# A nanobody against Sporosarcina pullulanase

The target was pullulanase from Sporosarcina, possibly a single domain of it.

Target sequence: MQIVNGTVEELIDPTGIIEGQRYEVLLTVKVDEEDELFNEEGTGLRMLYSVKDGQRKMLTYQFYELATGSPFDVEWDEEEQAAAEQYSTGLFPAL

Starting nanobody: EVQLLESGGGEVQPGGSLRLSCAASGFTFSSYVMSWYRQAPGKQREWVSTIYLNDKPTYAESVKGRFTISRDNAKNTLYLQMSSLRAEDTAVYYCAKLKGNRGWLAIYGYGLDYWGQGTLVTVKP

This is the structural model for those sequences.
């Protein structure tokens, strides 16, 4: 899995009581054509992050089709997780 | 102006069925992820179902196997077919237009752009 690019956007807390800030990270990824994540229109990886007291924590993630937004029911492995979280670190402003 | 108008609610016996409709206008309907939410009296609004651009559905665990989300892009209409209804399904049901690709966070309430006035479903005890 190769990460091509990514963005980060702050989410507004709908409850008003959650401590810290929430962020959505969207990554574009490339996979081999034999991979179950392969999609001709492109594959994405989206993550929900929390930032509190200078600490960033990934809360949940999901692979999806870029063209439709539709989720893949596929879990990442340790290598994919490490690459995704490392890439995501570079998207946030300095903490 | 975005408008979402829900209809099809009513009273039904346990085990019964209803089909909800949501007439949409003011936006390119086929270009947006759409959802149903519900709110029971005195409860917080709860995510029910989401349909993606390729018509792939997702459901809350409490309704999976009983409810079916669908849409007709030619008629700009979103549907919720409800079956095997239970008393706990009693709520006002809302049609919602989501922003961007945030349908995956609908359970947390993120990504809500517009919602309708709702239609009441009452399942008798």
């Amino acid at each position: 899995m190769q990460i091509v690019n990514g963005t980060v956007e702050e989410l507004i807390d709908p409850t008003g009581i959650i401590e810290g800030q929430r962020y959505e990270v969207l990554l574009t990824v490339k996979v081999d054509e034999e991979d179950e994540l392969f999609n001709e229109e492109g594959t994405g990886l989206r993550m929900l992050y929390s930032v509190k007291d200078g600490q960033r924590k990934m809360l949940t993630y999901q692979f999806y089709e870029l063209a439709t937004g539709s989720p893949f029911d596929v879990e990442w492995d340790e290598e994919e997780q490490a690459a995704a979280e490392q890439y995501s670190t570079g998207l946030f402003p300095a903490l | 102006e975005v408008q979402l108008l829900e209809s099809g609610g009513g009273e039904v016996q346990p085990g019964g069925s209803l089909r909800l409709s949501c007439a949409a206008s003011g936006f390119t309907f086929s270009s947006y992820v759409m959802s149903w939410y519900r709110q029971a009296p005195g409860k917080q609004r709860e995510w029910v179902s989401t349909i993606y651009l390729n018509d792939k559905p997702t459901y809350a665990e409490s309704v999976k196997g009983r409810f079916t989300i669908s849409r007709d892009n030619a008629k700009n209409t979103l549907y919720l077919q409800m079956s095997s209804l239970r008393a706990e399904d009693t709520a006002v049901y809302y049609c919602a237009k989501l922003k961007g690709n945030r349908g995956w966070l609908a359970i947390y309430g993120y990504g809500l752009d517009y919602w309708g006035q709702g239609t009441l479903v009452t399942v008798k005890p």

All structures and binding outcomes here were computed predictions, not measurements.

## CDR2, CDR1 and the target's T68 loop

Round 1 made N54→L + T58→A (numbered sequentially along the chain) and gave a predicted loss. In CDR2, N54 had rested against target T68 and hydrogen-bonded to target S70, while T58 had only grazed target P71. Leucine cannot make that side-chain bond, a plausible cost, but the variant could not be placed reliably and the mutations were not separated.

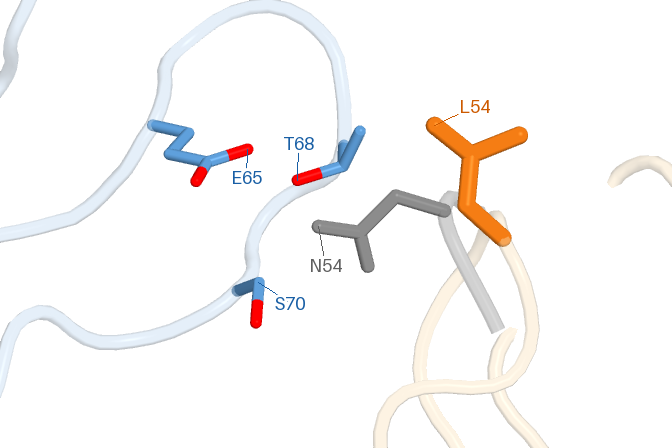
N54→L is shown near target E65, T68 and S70, with the old side chain gray, the new one orange and target residues blue. In every panel, a dashed line is a polar contact in that particular model; the description keeps to bonds found in a majority of the models.

In round 2, V33→I left predicted binding about the same. This CDR1 valine had no consistent target contact, and the larger isoleucine merely brushed target T68. The starting design remained the running best.

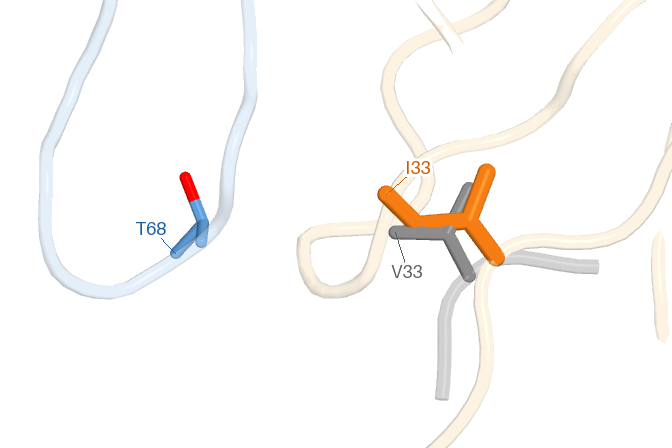
V33→I is shown beside target T68.

## CDR3 on the strands, CDR2 on the loop

Round 3, L53→Q + L105→W, brought a large predicted loss. L53 in CDR2 had lain against target T68, their backbones hydrogen-bonded, and L105 in CDR3 had met the target's strand residue L48. Tryptophan may have been too bulky for that leucine pairing, although without a dependable model of the complex, glutamine could not be ruled out.

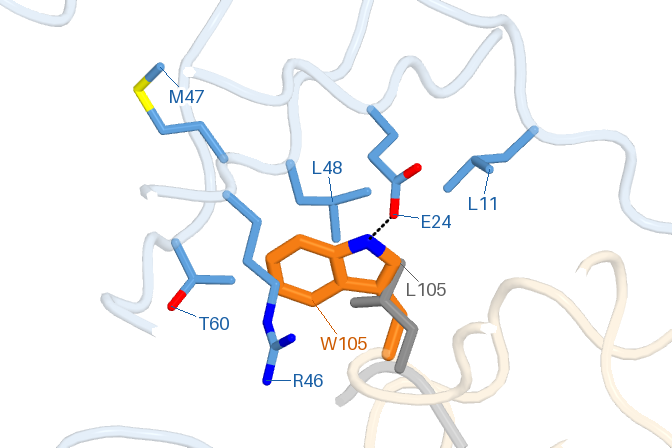
L105→W is shown with target L11, E24, R46, M47, L48 and T60.

With N101→R + L105→N, the round 4 variant was expected to be a far weaker binder. N101 in CDR3 had lightly touched target R46 and Y64. No clear binding arrangement emerged, but arginine could have been repelled by target R46, and asparagine would have offered target L48 a polar partner in place of a hydrophobic one.

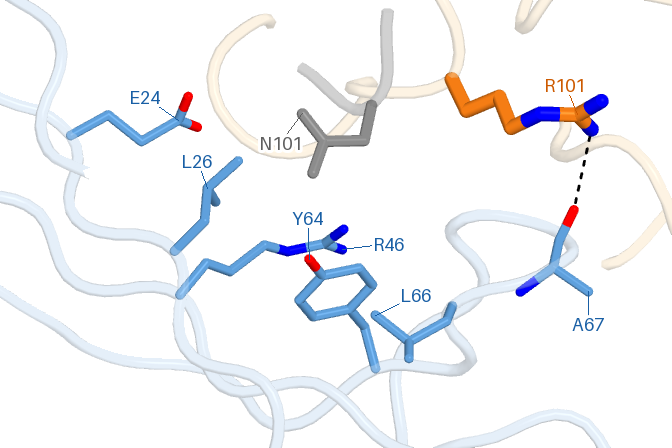
N101→R is shown among target E24, L26, R46, Y64, L66 and A67.

Round 5 combined L53→I + I107→P for a predicted gain, and became the running best. I53 stayed against target T68 but lost the backbone hydrogen bond. Neither residue at CDR3 position 107 held a steady target contact, yet neighboring Y108 gained one with target T60. Proline restricts the backbone and may have settled CDR3 in a useful shape, though this round did not isolate it.

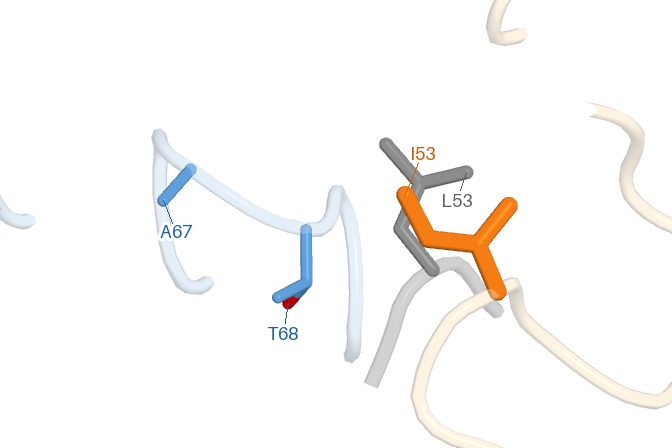
L53→I is shown next to target A67 and T68.

N54→D + Y108→R made no appreciable predicted difference in round 6 and was not kept. Aspartate preserved the contact with target T68 and the hydrogen bond to target S70, but put a negative charge near target E65. In CDR3, arginine still reached target L48 while giving up the tyrosine's contact with target T60. Either both changes mattered little or their effects offset each other.

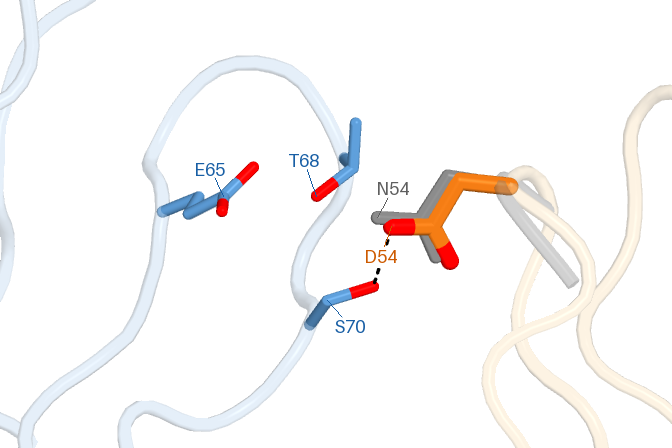
N54→D is shown with target E65, T68 and S70.

Round 7 tried L105→V + G109→F in CDR3, and the predicted loss was large. L105 had leaned on target L48, and G109 had skimmed target P14. Valine has a shorter reach, while phenylalanine adds bulk and removes glycine's backbone freedom. Either might explain why the variant found no convincing position on the target.

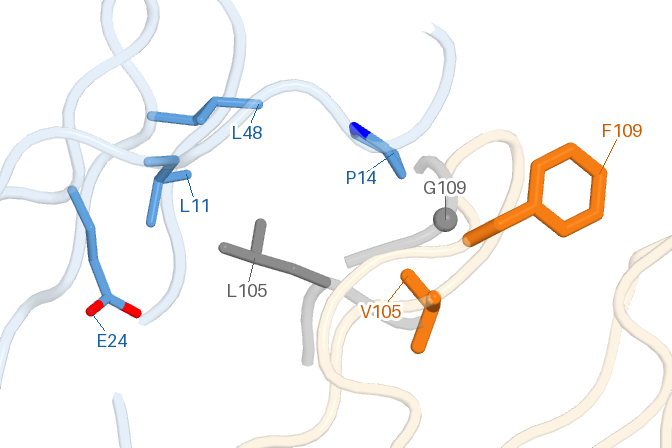
L105→V + G109→F is overlaid on the earlier design's pose, near target L11, P14, E24 and L48.

## Binder Y52, its CDR2 neighbors and CDR3

Round 8's variant, Y52→M + N54→S, was expected to be a much weaker binder. Y52 in CDR2 had covered target G69, S70 and P71, a stretch whose glycine and proline suit a flat ring. Methionine lacks that surface, and serine may have been too short to keep N54's bond to target S70. The modeled complex was too uncertain to confirm either idea.

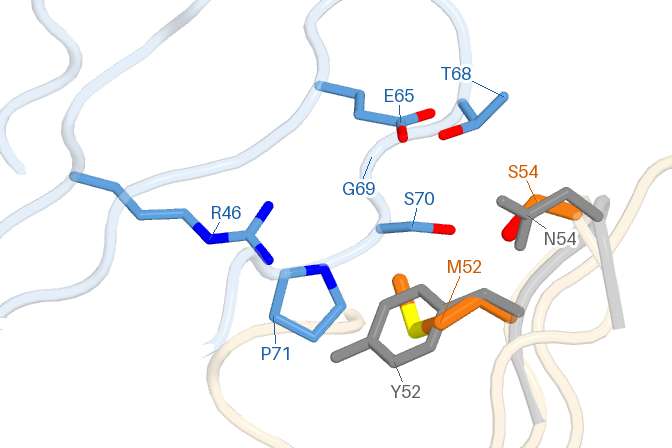
Y52→M + N54→S is laid onto the earlier design's pose, with target R46, E65 and T68 through P71.

Y52→F + L105→F followed in round 9, with another large predicted loss. The ring that had faced target G69 through P71 lost only its hydroxyl, while the leucine on target L48 became a larger, stiffer aromatic. No trustworthy placement resulted, so the missing hydroxyl and crowding at position 105 both remained possible causes.

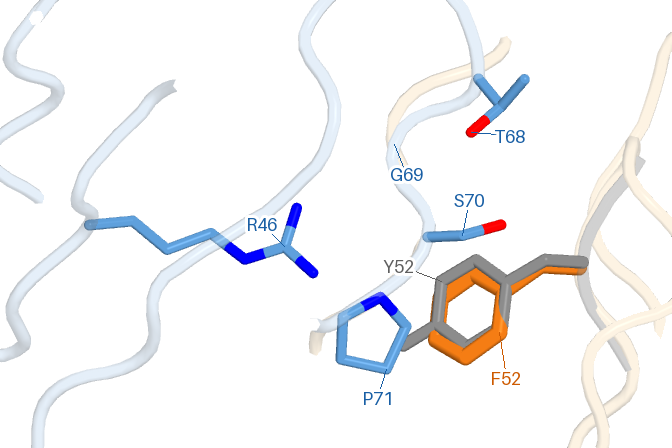
Y52→F is superimposed on the earlier design's pose, beside target R46 and T68 through P71.

In round 10, Y52→L + R102→I also produced a large predicted loss. R102 in CDR3 had formed salt bridges with target E9 and E24 and touched target L11. The variant, whose binding geometry was unresolved, lacked both that charge and the ring at position 52. Losing the ring, or setting a nonpolar side chain beside the target's acids, could have been responsible.

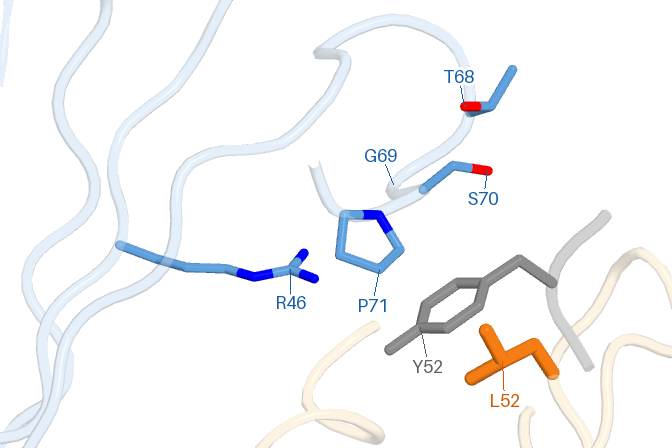
Y52→L is shown with target R46 and T68 through P71.

Round 11 introduced I53→L + R102→N, and the result was expected to be a stronger binder. Restoring L53 recovered the backbone hydrogen bond with target T68. N102 traded arginine's salt bridges for hydrogen bonds to target E24 and R46; a neutral amide can both donate and accept, which may suit a site between opposite charges.

Elsewhere, N101 gained a hydrogen bond to the backbone of target L66 and Y110 gained contact with target I12, while Y108 left target T60. Neither mutation could take sole credit. Both joined P107 in the running best.

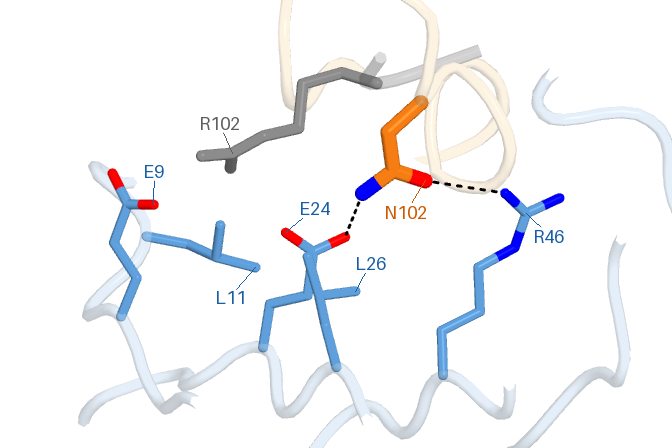
R102→N is shown among target E9, L11, E24, L26 and R46.

## The flanks of CDR3 and the target's L11 loop

Round 12 tested L98→G alone and yielded a predicted gain, so it was carried forward. Neither leucine nor glycine at this position near the start of CDR3 made a lasting target contact, and direct contacts did not explain the result. Removing the side chain may have relieved crowding or let the loop sit more comfortably.

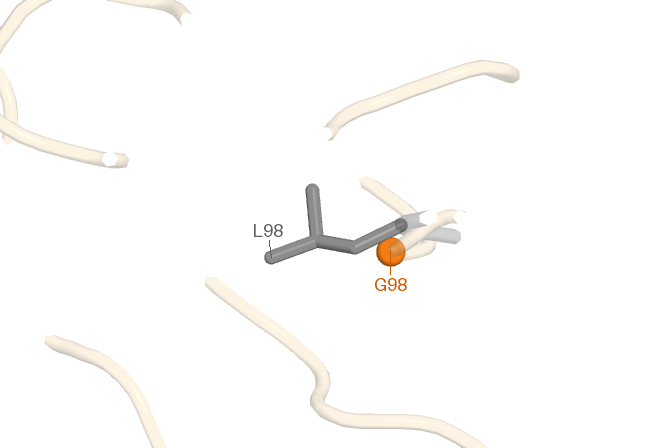
L98→G is shown with no target residue near enough to draw.

The round 13 pair, N102→D + Y110→F, was expected to make a weaker binder. N102 had been hydrogen-bonded to target E24; aspartate formed a salt bridge with target R46 but sat close to the like charge of that glutamate. Y110 in CDR3 had spanned target L11, I12, D13 and P14, and phenylalanine exchanged target P14 for target R22. Binder K56 also lost its salt bridge to target D73. Charge repulsion was a plausible contributor, but was not tested alone.

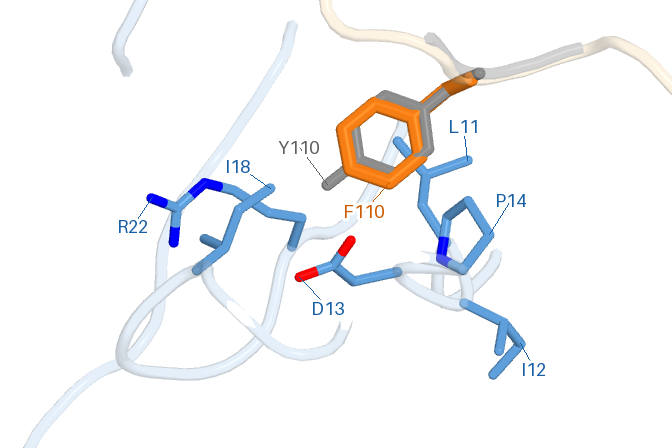
Y110→F is shown with target L11 through P14, I18 and R22.

Y110→I, in round 14, left predicted binding essentially level and was not adopted. Isoleucine retained only target L11 from the tyrosine's contacts, while L105 lost contact with target E24 and Y108 with target L48. The reduced contact did not account for the outcome, which suggested that an aromatic ring was dispensable here.

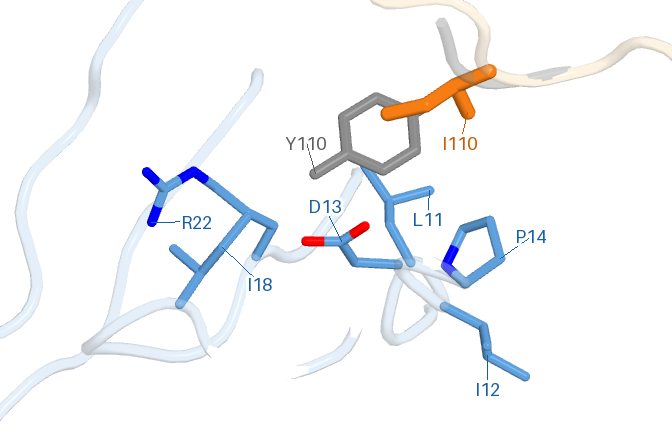
Y110→I is shown beside target L11 through P14, I18 and R22.

Round 15 paired N54→L + Y110→S, at a large predicted loss. Leucine removed the amide that bonded to target S70, and serine offered little surface to the target's L11 loop. The variant had no reliable placement. N54→L had now appeared in two predicted losses, which cast suspicion on it, although it had a partner mutation each time.

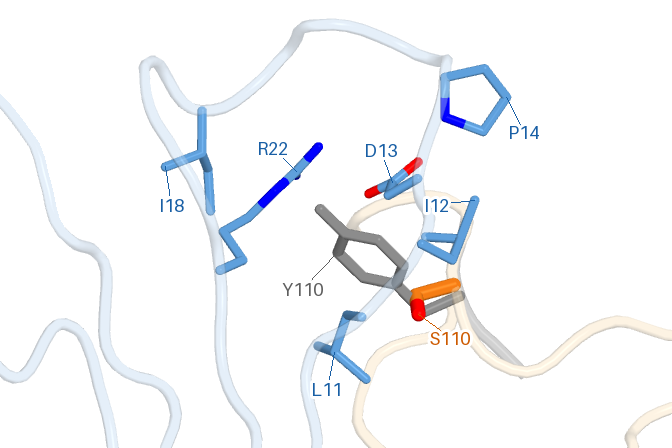
Y110→S is shown near target L11 through P14, I18 and R22.

In round 16, L53→I + D113→N was predicted to be roughly neutral, and the running best stood. Leucine and isoleucine both rested on target T68, and L53 had already ceased to show its backbone bond in the running best. Position 113 in CDR3 had no steady target contact in either form. N101 lost its hydrogen bond to the backbone of target L66, with no evident net cost.

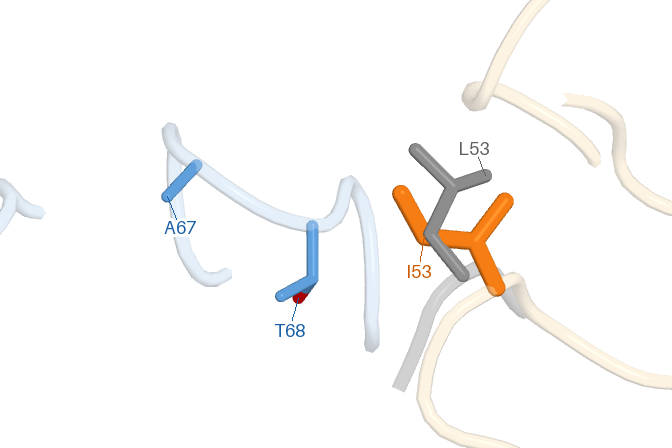
L53→I is shown alongside target A67 and T68.

## The whole interface

The best design overall came from round 12 and differed from the start by L98→G + R102→N + I107→P. It was expected to be a far stronger binder than the starting nanobody, and its interface was modeled with confidence.

Final sequence: EVQLLESGGGEVQPGGSLRLSCAASGFTFSSYVMSWYRQAPGKQREWVSTIYLNDKPTYAESVKGRFTISRDNAKNTLYLQMSSLRAEDTAVYYCAKGKGNNGWLAPYGYGLDYWGQGTLVTVKP

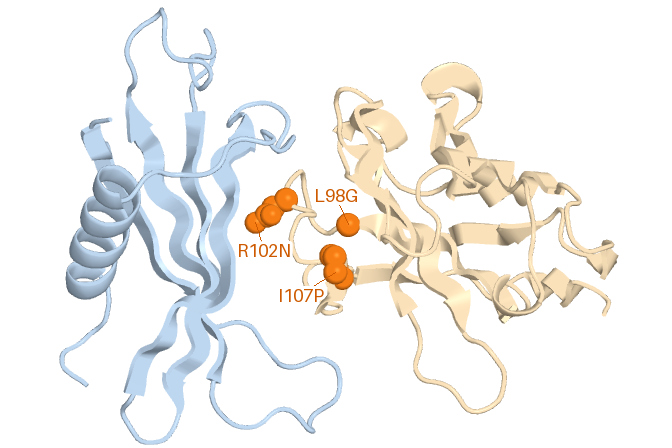
The final complex is shown with the target pale blue, the binder pale orange and side chains that differ from the start as orange spheres.

Along the target's T68 loop, the predictions favored a binder with tyrosine at 52, leucine or isoleucine at 53, and asparagine at 54 to hydrogen-bond with target S70, with aspartate apparently tolerated. Binder K56 added a salt bridge to target D73, and N101 bonded to the backbone of target L66 and A67.

On the strands, binder W104 hydrogen-bonded to target E24 and lay across target R46 through L48 and T60 through Q62. It looked central but was never mutated. Beside it, the favored choices were leucine at 105 and a neutral amide at 102. Position 110 accepted tyrosine or isoleucine against target L11. The predictions also favored designs carrying G98 and P107, perhaps through their effect on CDR3 shape.

The changes to avoid were replacing Y52 or L105, putting leucine at 54, and placing an acid at 102 beside target E24. Each came with a predicted loss whenever it was tried, though always alongside a second mutation.